# Designing a minibinder against MshD_2

The target is the MshD_2 protein from Rhodobacterales, or possibly one domain of it.

Target sequence: MTVRRLEPEDGEAWFRLLVEGATLFPAAFLQTPGEARATPRDRLPSIMRDGHHWGVFEGDDLVGFASIRFQTLSRMAHRAYLGPFYIRPAWQGTGAAYRLLDGVLAILRESGIRQVDLWVAEANGRAFAFYERHGFVKVGRMPRAVIMEDTGPEADLLMVAMLDGADPSV

Starting binder, 82 residues: MTKEERIRELGYIFLSLYQKYGKEKAKELVRKNYGDELPASELTDLMANVDVAYREKGPKGATSKEIVDIAADVLIFNIKHE

Structure prediction before any mutation:
């Protein structure tokens, strides 16, 4: 397995995984399956080029992806946001998730990022535990972060990983 | 029978075996008895998608049809957009 930045040529593979993830794990994606499918296909190359998307690959096959948003204002430039983070079902439990997250965090640390934040659904204990094992700690909660068609309002937890060893409680 | 109809039928077969024997035995039986009815990667993806849909939606009261449709529609979409 290799981890690399997605290129314009990866746009169709990324799109398939975005729709797949939104369909299979609706609580983990802000987009509904319909919203994900509505992504204009002629925009896929520019989405890959202008955005910050990383993939984990088995050979030539994209088996997961993670997206990063950097902060443009100088006072926030030490921060990056992680989301979404997705591994195809057939590749869960194979170490692909650890490879992808480790690879992305290493790239961010080398880029001068000092902390990474993300939102995880309060009900998703497995994802929460996964992020805790990678040094993320809970620092906040957003009530009614999403309204799910089946379960109604659901909260998200804000987690942060300090890449420079700082204490997140300060 | 269309490929789409066959995919849904295999989804039902897998889900039924999963509920009766557990995930790993169901995967073994489906590969043994139906393994030449789809490319191996598609059969693997179908079973993985059914597993996820069953674990995510089953406790919330989803029917077998709802579980299989979610899983099959994902595979069919991926096949059409390769």
């Amino acid at each position: 397995m290799t981890v690399r930045r997605l290129e314009p040529e990866d746009g169709e593979a990324w799109f398939r995984l975005l729709v797949e993830g939104a369909t299979l794990f609706p609580a983990a994606f802000l987009q509904t399956p319909g919203e994900a499918r509505a992504t204009p296909r002629d925009r896929l190359p520019s989405i890959m080029r202008d955005g910050h998307h990383w993939g984990v690959f088995e050979g030539d096959d994209l088996v997961g992806f993670a997206s990063i948003r950097f902060q443009t204002l100088s006072r926030m430039a030490h921060r990056a946001y992680l989301g979404p983070f997705y591994i195809r079902p057939a590749w869960q439990g194979t170490g692909a998730a650890y490879r992808l997250l480790d690879g992305v965090l290493a790239i961010l640390r080398e880029s001068g990022i000092r902390q990474v934040d993300l939102w995880v659904a309060e009900a998703n204990g497995r994802a929460f535990a996964f992020y805790e094992r990678h040094g993320f700690v809970k620092v906040g909660r957003m009530p009614r972060a999403v309204i799910m068609e089946d379960t109604g309002p659901e909260a998200d937890l804000l987690m942060v990983a300090m890449l420079d060893g700082a204490d997140p409680s300060v | 029978m269309t490929k789409e109809e066959r995919i849904r039928e295999l989804g039902y077969i897998f889900l039924s075996l999963y509920q009766k024997y557990g995930k790993e035995k169901a995967k073994e039986l489906v590969r043994k008895n139906y393994g030449d009815e789809l490319p191996a990667s598609e059969l693997t993806d179908l079973m993985a998608n059914v597993d996820v849909a069953y674990r995510e939606k089953g406790p919330k009261g989803a029917t077998s049809k709802e579980i299989v449709d979610i899983a099959a529609d994902v595979l069919i979409f991926n096949i059409k957009h390769e």

The site includes a largely helical stretch of the target (F15, R16, V19, E20, T23, L24, F25), along with R37, R41, the R88–A90 segment, R126 and loop residues D150 and T151. The binder meets it mainly through helices 3 and 4.

All structures and binding effects here are computed, not measured, and may be mistaken. Each variant is built on the best design so far, the incumbent, and compared with it.

## 1. K57→E + V74→L

Problem: Does K57→E + V74→L reduce the binder's affinity?

Solution: Yes, predicted affinity falls sharply. V74, on helix 4, rests against the target's E20, T23 and L24, while K57, on helix 3, grazes its D150. The variant cannot be placed reliably. Leucine may crowd the site, or glutamate may repel D150.

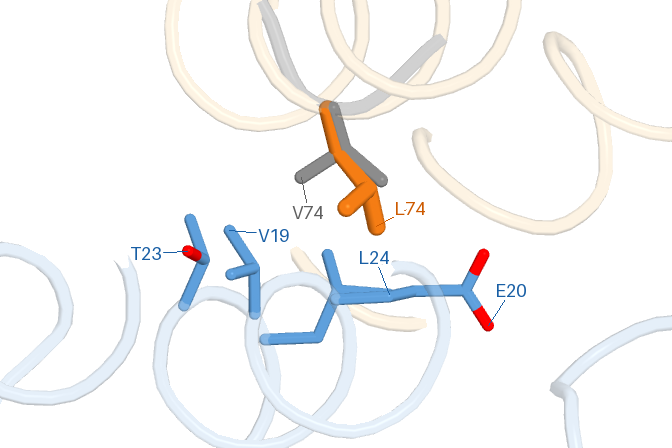
V74→L overlaid on the earlier pose, with the old side chain gray, the new orange, and target V19, E20, T23 and L24 blue. Here and below, any dashes link polar atoms that lie close in one sampled model; a bond that most other predictions lack is treated as absent in the text.

## 2. N49→Y + R55→K

Problem: Suppose N49→Y + R55→K is introduced. What happens to binding?

Solution: It is predicted to weaken. On helix 3, N49 touches target L24; tyrosine keeps that contact, reaches P89 and hydrogen-bonds to E20 and R88. K55 leaves the like charge of target R126, and binder K57 pairs with target D150. These apparent gains do not explain the loss.

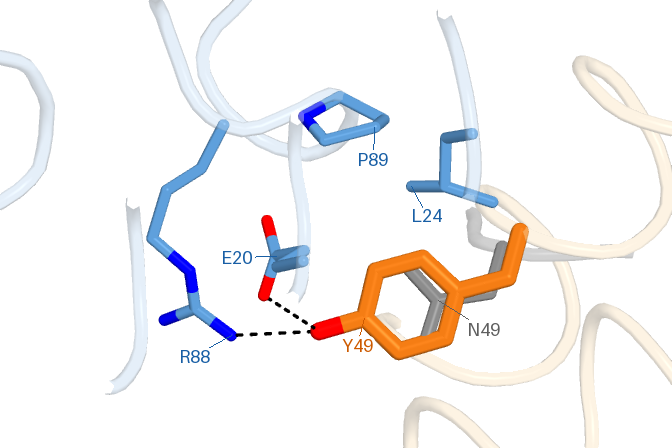
N49→Y with target E20, L24, R88 and P89.

## 3. V74→T + F77→M

Problem: Is the effect of V74→T + F77→M on affinity positive, negative, or null?

Solution: Strongly negative in the prediction, with no dependable binding arrangement. F77, on helix 4, lies against target F15, V19 and R37. Methionine removes its ring and threonine makes position 74 more polar, so either could undermine hydrophobic packing.

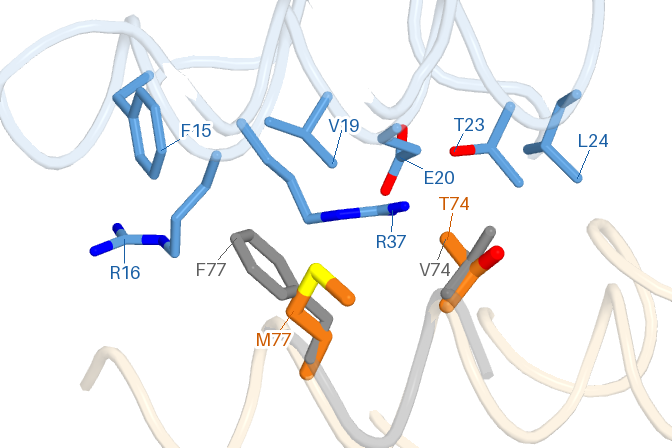
V74→T + F77→M with target F15, V19, E20, T23, L24 and R37.

## 4. A48→N + F77→Y

Problem: Weaker or stronger: the binder with A48→N + F77→Y?

Solution: Much weaker, as modelled, and its placement is uncertain. A48, on helix 3, nestles against target P89 and A90, where asparagine may not fit. Tyrosine may also push a hydroxyl into the nonpolar surface around target F15 and V19.

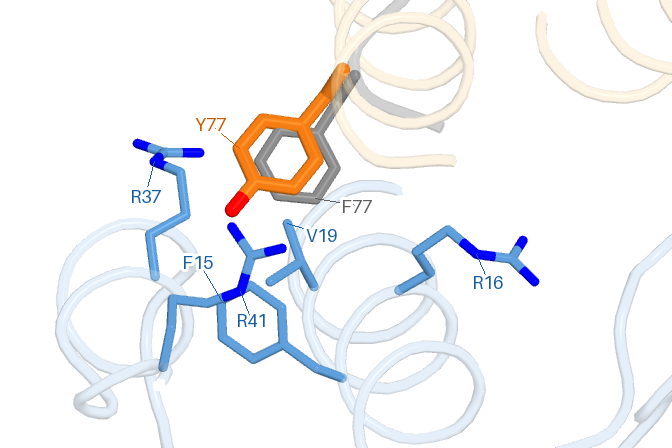
F77→Y with target F15, R16, V19, R37 and R41.

## 5. R55→L + N78→Q

Problem: Tell me, does the R55→L + N78→Q variant gain or lose affinity?

Solution: It loses predicted affinity heavily, and no trustworthy complex emerges. N78, on helix 4, leans on target R16 and hydrogen-bonds to E20, a bond the longer glutamine might misalign. Leucine removes a like charge near target R126, but its separate effect is unknown.

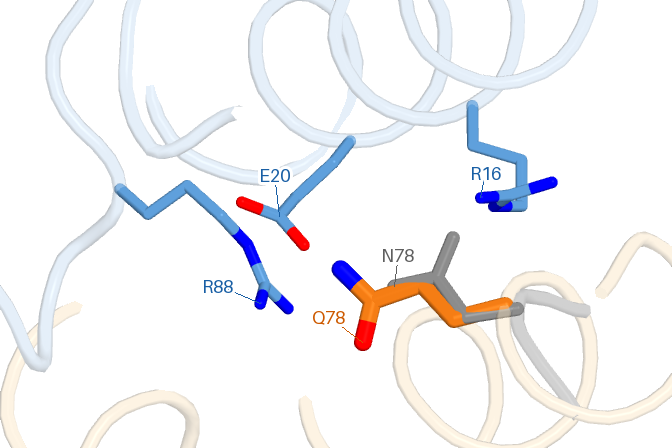
N78→Q overlaid on the earlier pose, with target R16, E20 and R88.

## 6. D73→W + H81→N

Problem: Does D73→W + H81→N reduce affinity?

Solution: No, it raises predicted affinity, and this variant becomes the incumbent. On helix 4, D73 has no lasting contact, whereas tryptophan covers target V19 and R37, and binder F77 trades R37 for R16. N81 keeps histidine's packing and backbone hydrogen bond with target R16 and adds a hydrogen bond to R41. The extra buried surface, the new bond or both may help.

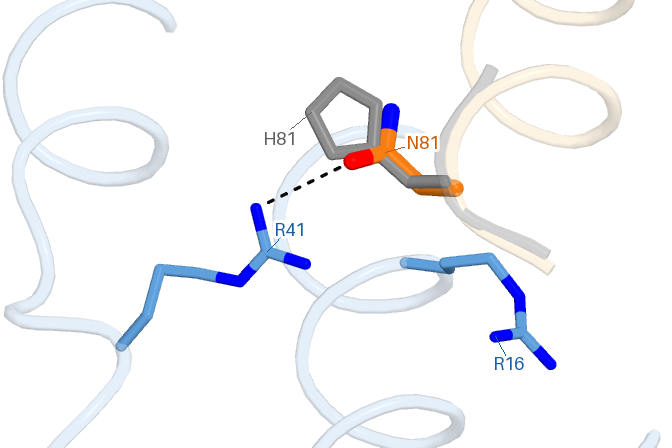
H81→N with target R16 and R41.

## 7. R55→F + K60→Y

Problem: Suppose the new incumbent receives R55→F + K60→Y. How does binding respond?

Solution: It is expected to weaken. Position 55 goes from brushing target Q92 to lying against R126. Loop residue 60 exchanges its salt bridge with target D150 for contact with T151. The lost charge pair may outweigh what the rings add.

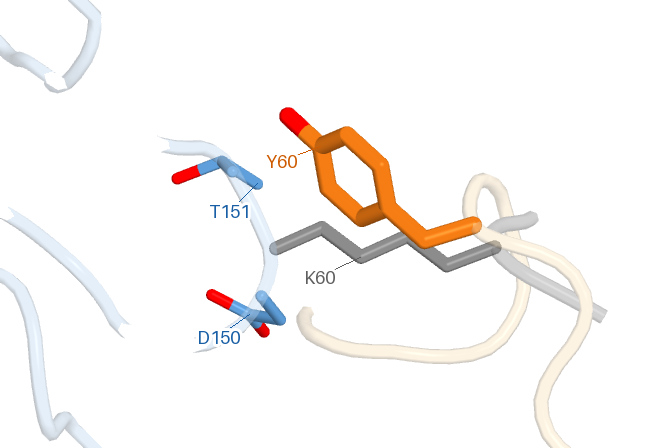
K60→Y with target D150 and T151.

## 8. A48→Q + I70→L

Problem: Is A48→Q + I70→L positive, negative, or null for affinity?

Solution: Negative by a wide computed margin, leaving the binder's position unresolved. I70, on helix 4, only skims target T23 and L24. Suspicion falls more on glutamine, another larger, polar replacement for the alanine beside target P89 and A90, though neither swap is tested alone.

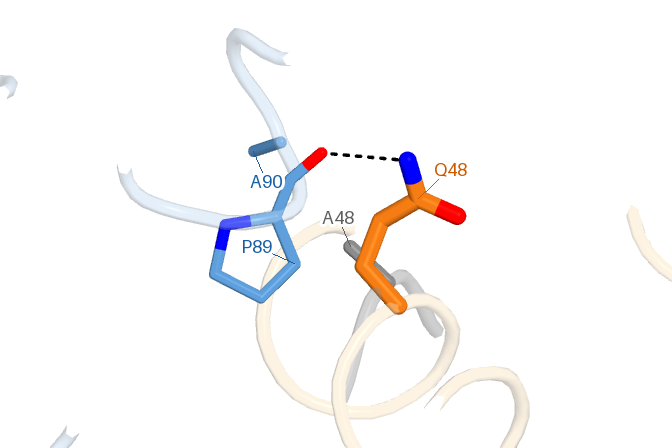
A48→Q with target P89 and A90.

## 9. A48→Q + N81→K

Problem: Weaker or stronger: the binder carrying A48→Q + N81→K?

Solution: Far weaker by prediction, again without a reliable fit. Beyond possible crowding at position 48, lysine replaces a hydrogen-bonding asparagine with a positive charge near target R16 and R41, which could repel it.

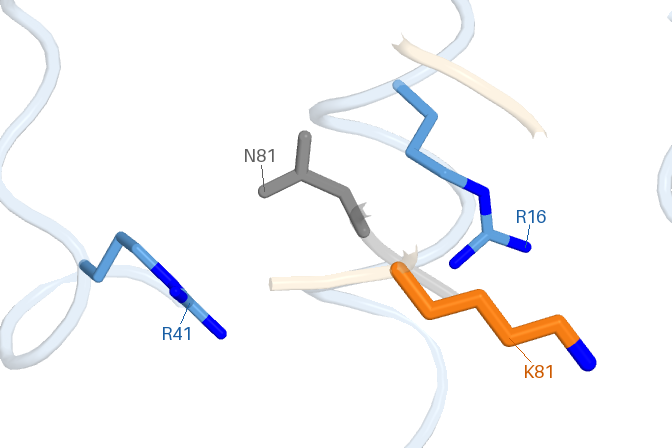
N81→K with target R16 and R41.

## 10. K60→P + F77→M

Problem: Does the K60→P + F77→M variant gain or lose affinity?

Solution: It loses a great deal of predicted affinity and finds no convincing position. Proline cannot keep lysine's salt bridge to target D150, and methionine lacks the flat ring lying against target F15, R16 and V19. Either loss could matter.

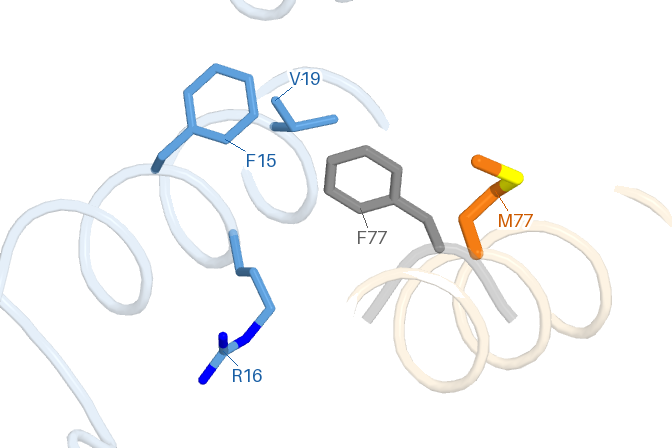
F77→M with target F15, R16 and V19.

## 11. T44→F + N78→Y

Problem: Does T44→F + N78→Y reduce affinity?

Solution: No, predicted affinity is about the same, so the incumbent stays. On helix 3, F44 settles against target A90, which threonine hardly reaches. Y78 still contacts target R16 but hydrogen-bonds to R88 instead of E20, while binder F77 loses its contact with R16. Gains and losses may cancel.

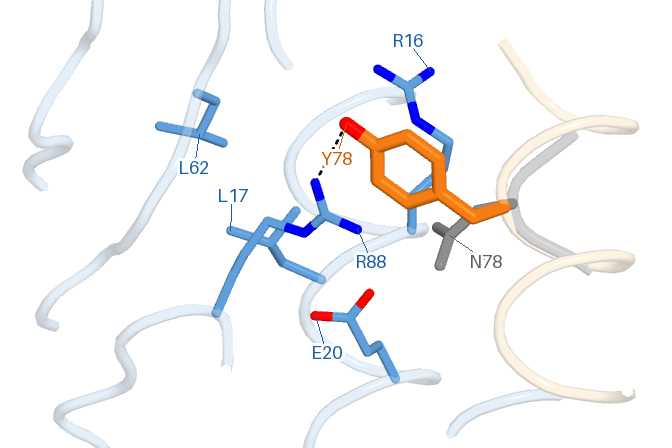
N78→Y with target R16, L17, E20, L62 and R88.

## 12. N49→M + E82→L

Problem: Suppose N49→M + E82→L is made. What becomes of binding?

Solution: It weakens, according to the prediction. Methionine firms up a faint contact with target L24, while the binder's last residue, 82, just grazes target R16 before and after. Binder F77 loses touch with R16, but that also occurs in variant 11, so the cause is unclear.

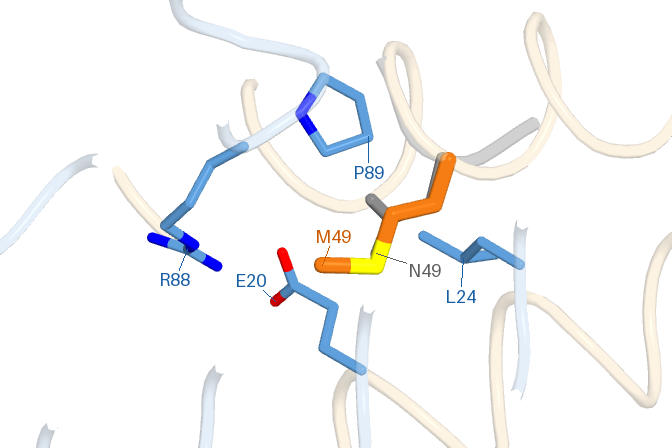
N49→M with target E20, L24, R88 and P89.

## 13. K32→E + E56→Q

Problem: Is the effect of K32→E + E56→Q positive, negative, or null?

Solution: Positive for computed affinity, and both swaps carry forward. Position 32, on helix 2, has no stable target contact in either form. Position 56, on helix 3, brushes target L24 and F25, and now P26 too. A neutral amide may suit those nonpolar neighbours better than a charge, but such light contacts explain little.

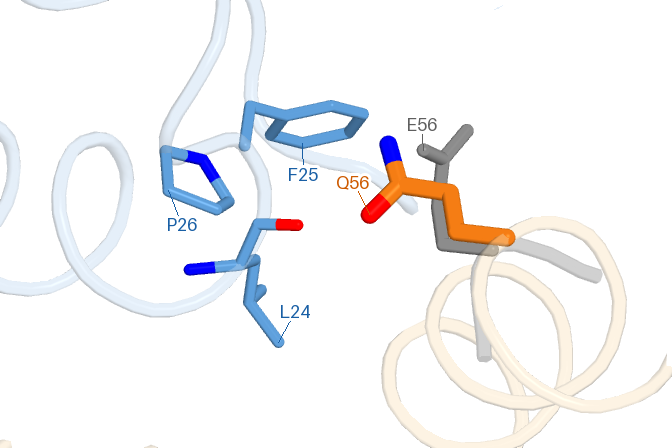
E56→Q with target L24, F25 and P26.

## 14. I70→V + N78→D

Problem: Weaker or stronger: the binder with I70→V + N78→D?

Solution: Much weaker, as predicted. D78 trades asparagine's hydrogen bond to target E20 for salt bridges with R16 and R88. The smaller V70 no longer skims target L24, and binder K60 loses its bridge to target D150. Those losses, or an acid placed near E20, may outweigh the new charge pairs.

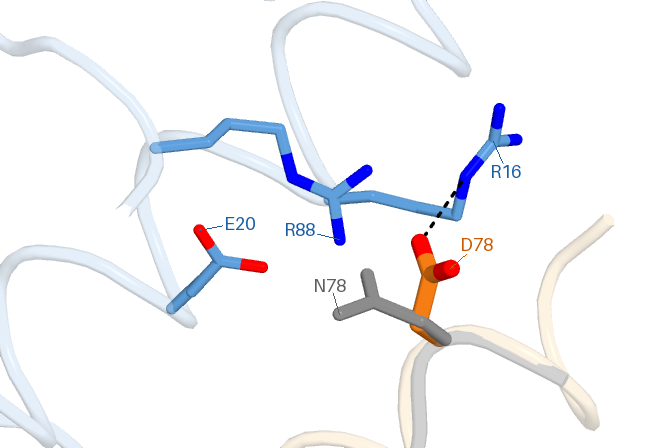
N78→D with target R16, E20 and R88.

## 15. A53→Y + E82→R

Problem: Tell me, does A53→Y + E82→R bring a gain or a loss of affinity?

Solution: A predicted gain, making this the incumbent. On helix 3, A53 makes no steady contact, but tyrosine reaches target L24, plausibly burying more nonpolar surface. Binder K57 also gains a salt bridge to target D150. Residue 82 still only grazes target R16, so its contribution is unclear.

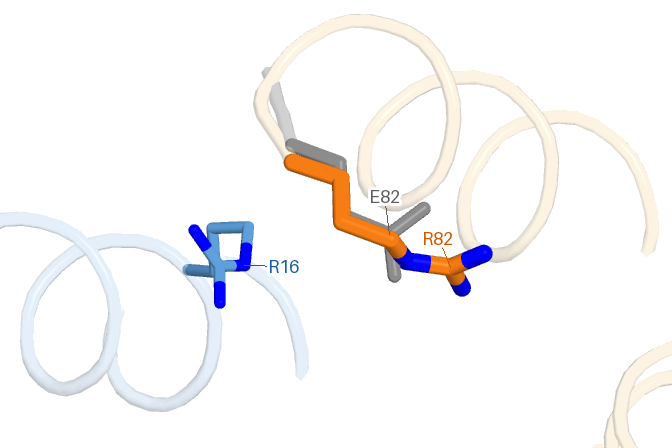
E82→R with target R16.

## What the target wants

Variant 15 is the best overall, with far better predicted binding than the start and a confidently modelled interface. It carries K32→E + A53→Y + E56→Q + D73→W + H81→N + E82→R.

Final sequence: MTKEERIRELGYIFLSLYQKYGKEKAKELVRENYGDELPASELTDLMANVDVYYRQKGPKGATSKEIVDIAAWVLIFNIKNR

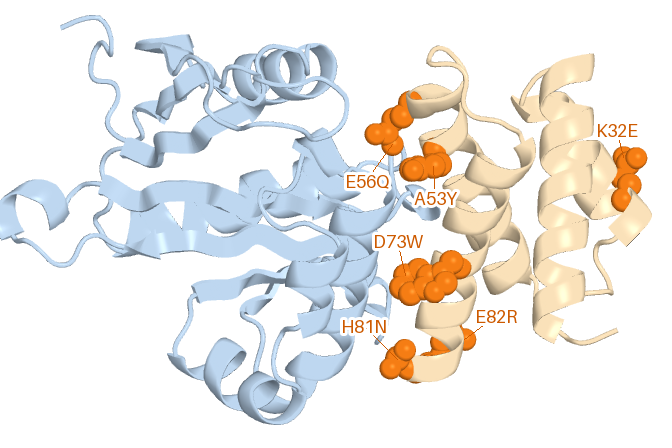
The final complex, with the target pale blue, the binder pale orange and side chains changed from the start as orange spheres.

Because swaps come in pairs, preferences at single positions are inferences. On helix 4, the predictions favor hydrophobic W73, V74 and F77 over the target's F15–L24 stretch, followed by neutral hydrogen-bonding residues: N78 for target E20, and N81 for target R16 and R41. Tyrosine at 78 appears tolerated alongside F44.

On helix 3, they favor a small A48 against target P89 and A90, with N49, V52, Y53 and a neutral Q56 around target L24 and F25. Binder D45 pairs with target R88, and a lysine pairs with target D150: K60 at first, K57 in the end.

The predictions disfavor variants that enlarge A48, replace N49, V74 or F77, remove the lysine at 60, or put an acid at 78 or a lysine at 81. Extra contacts alone do not guarantee better predicted binding.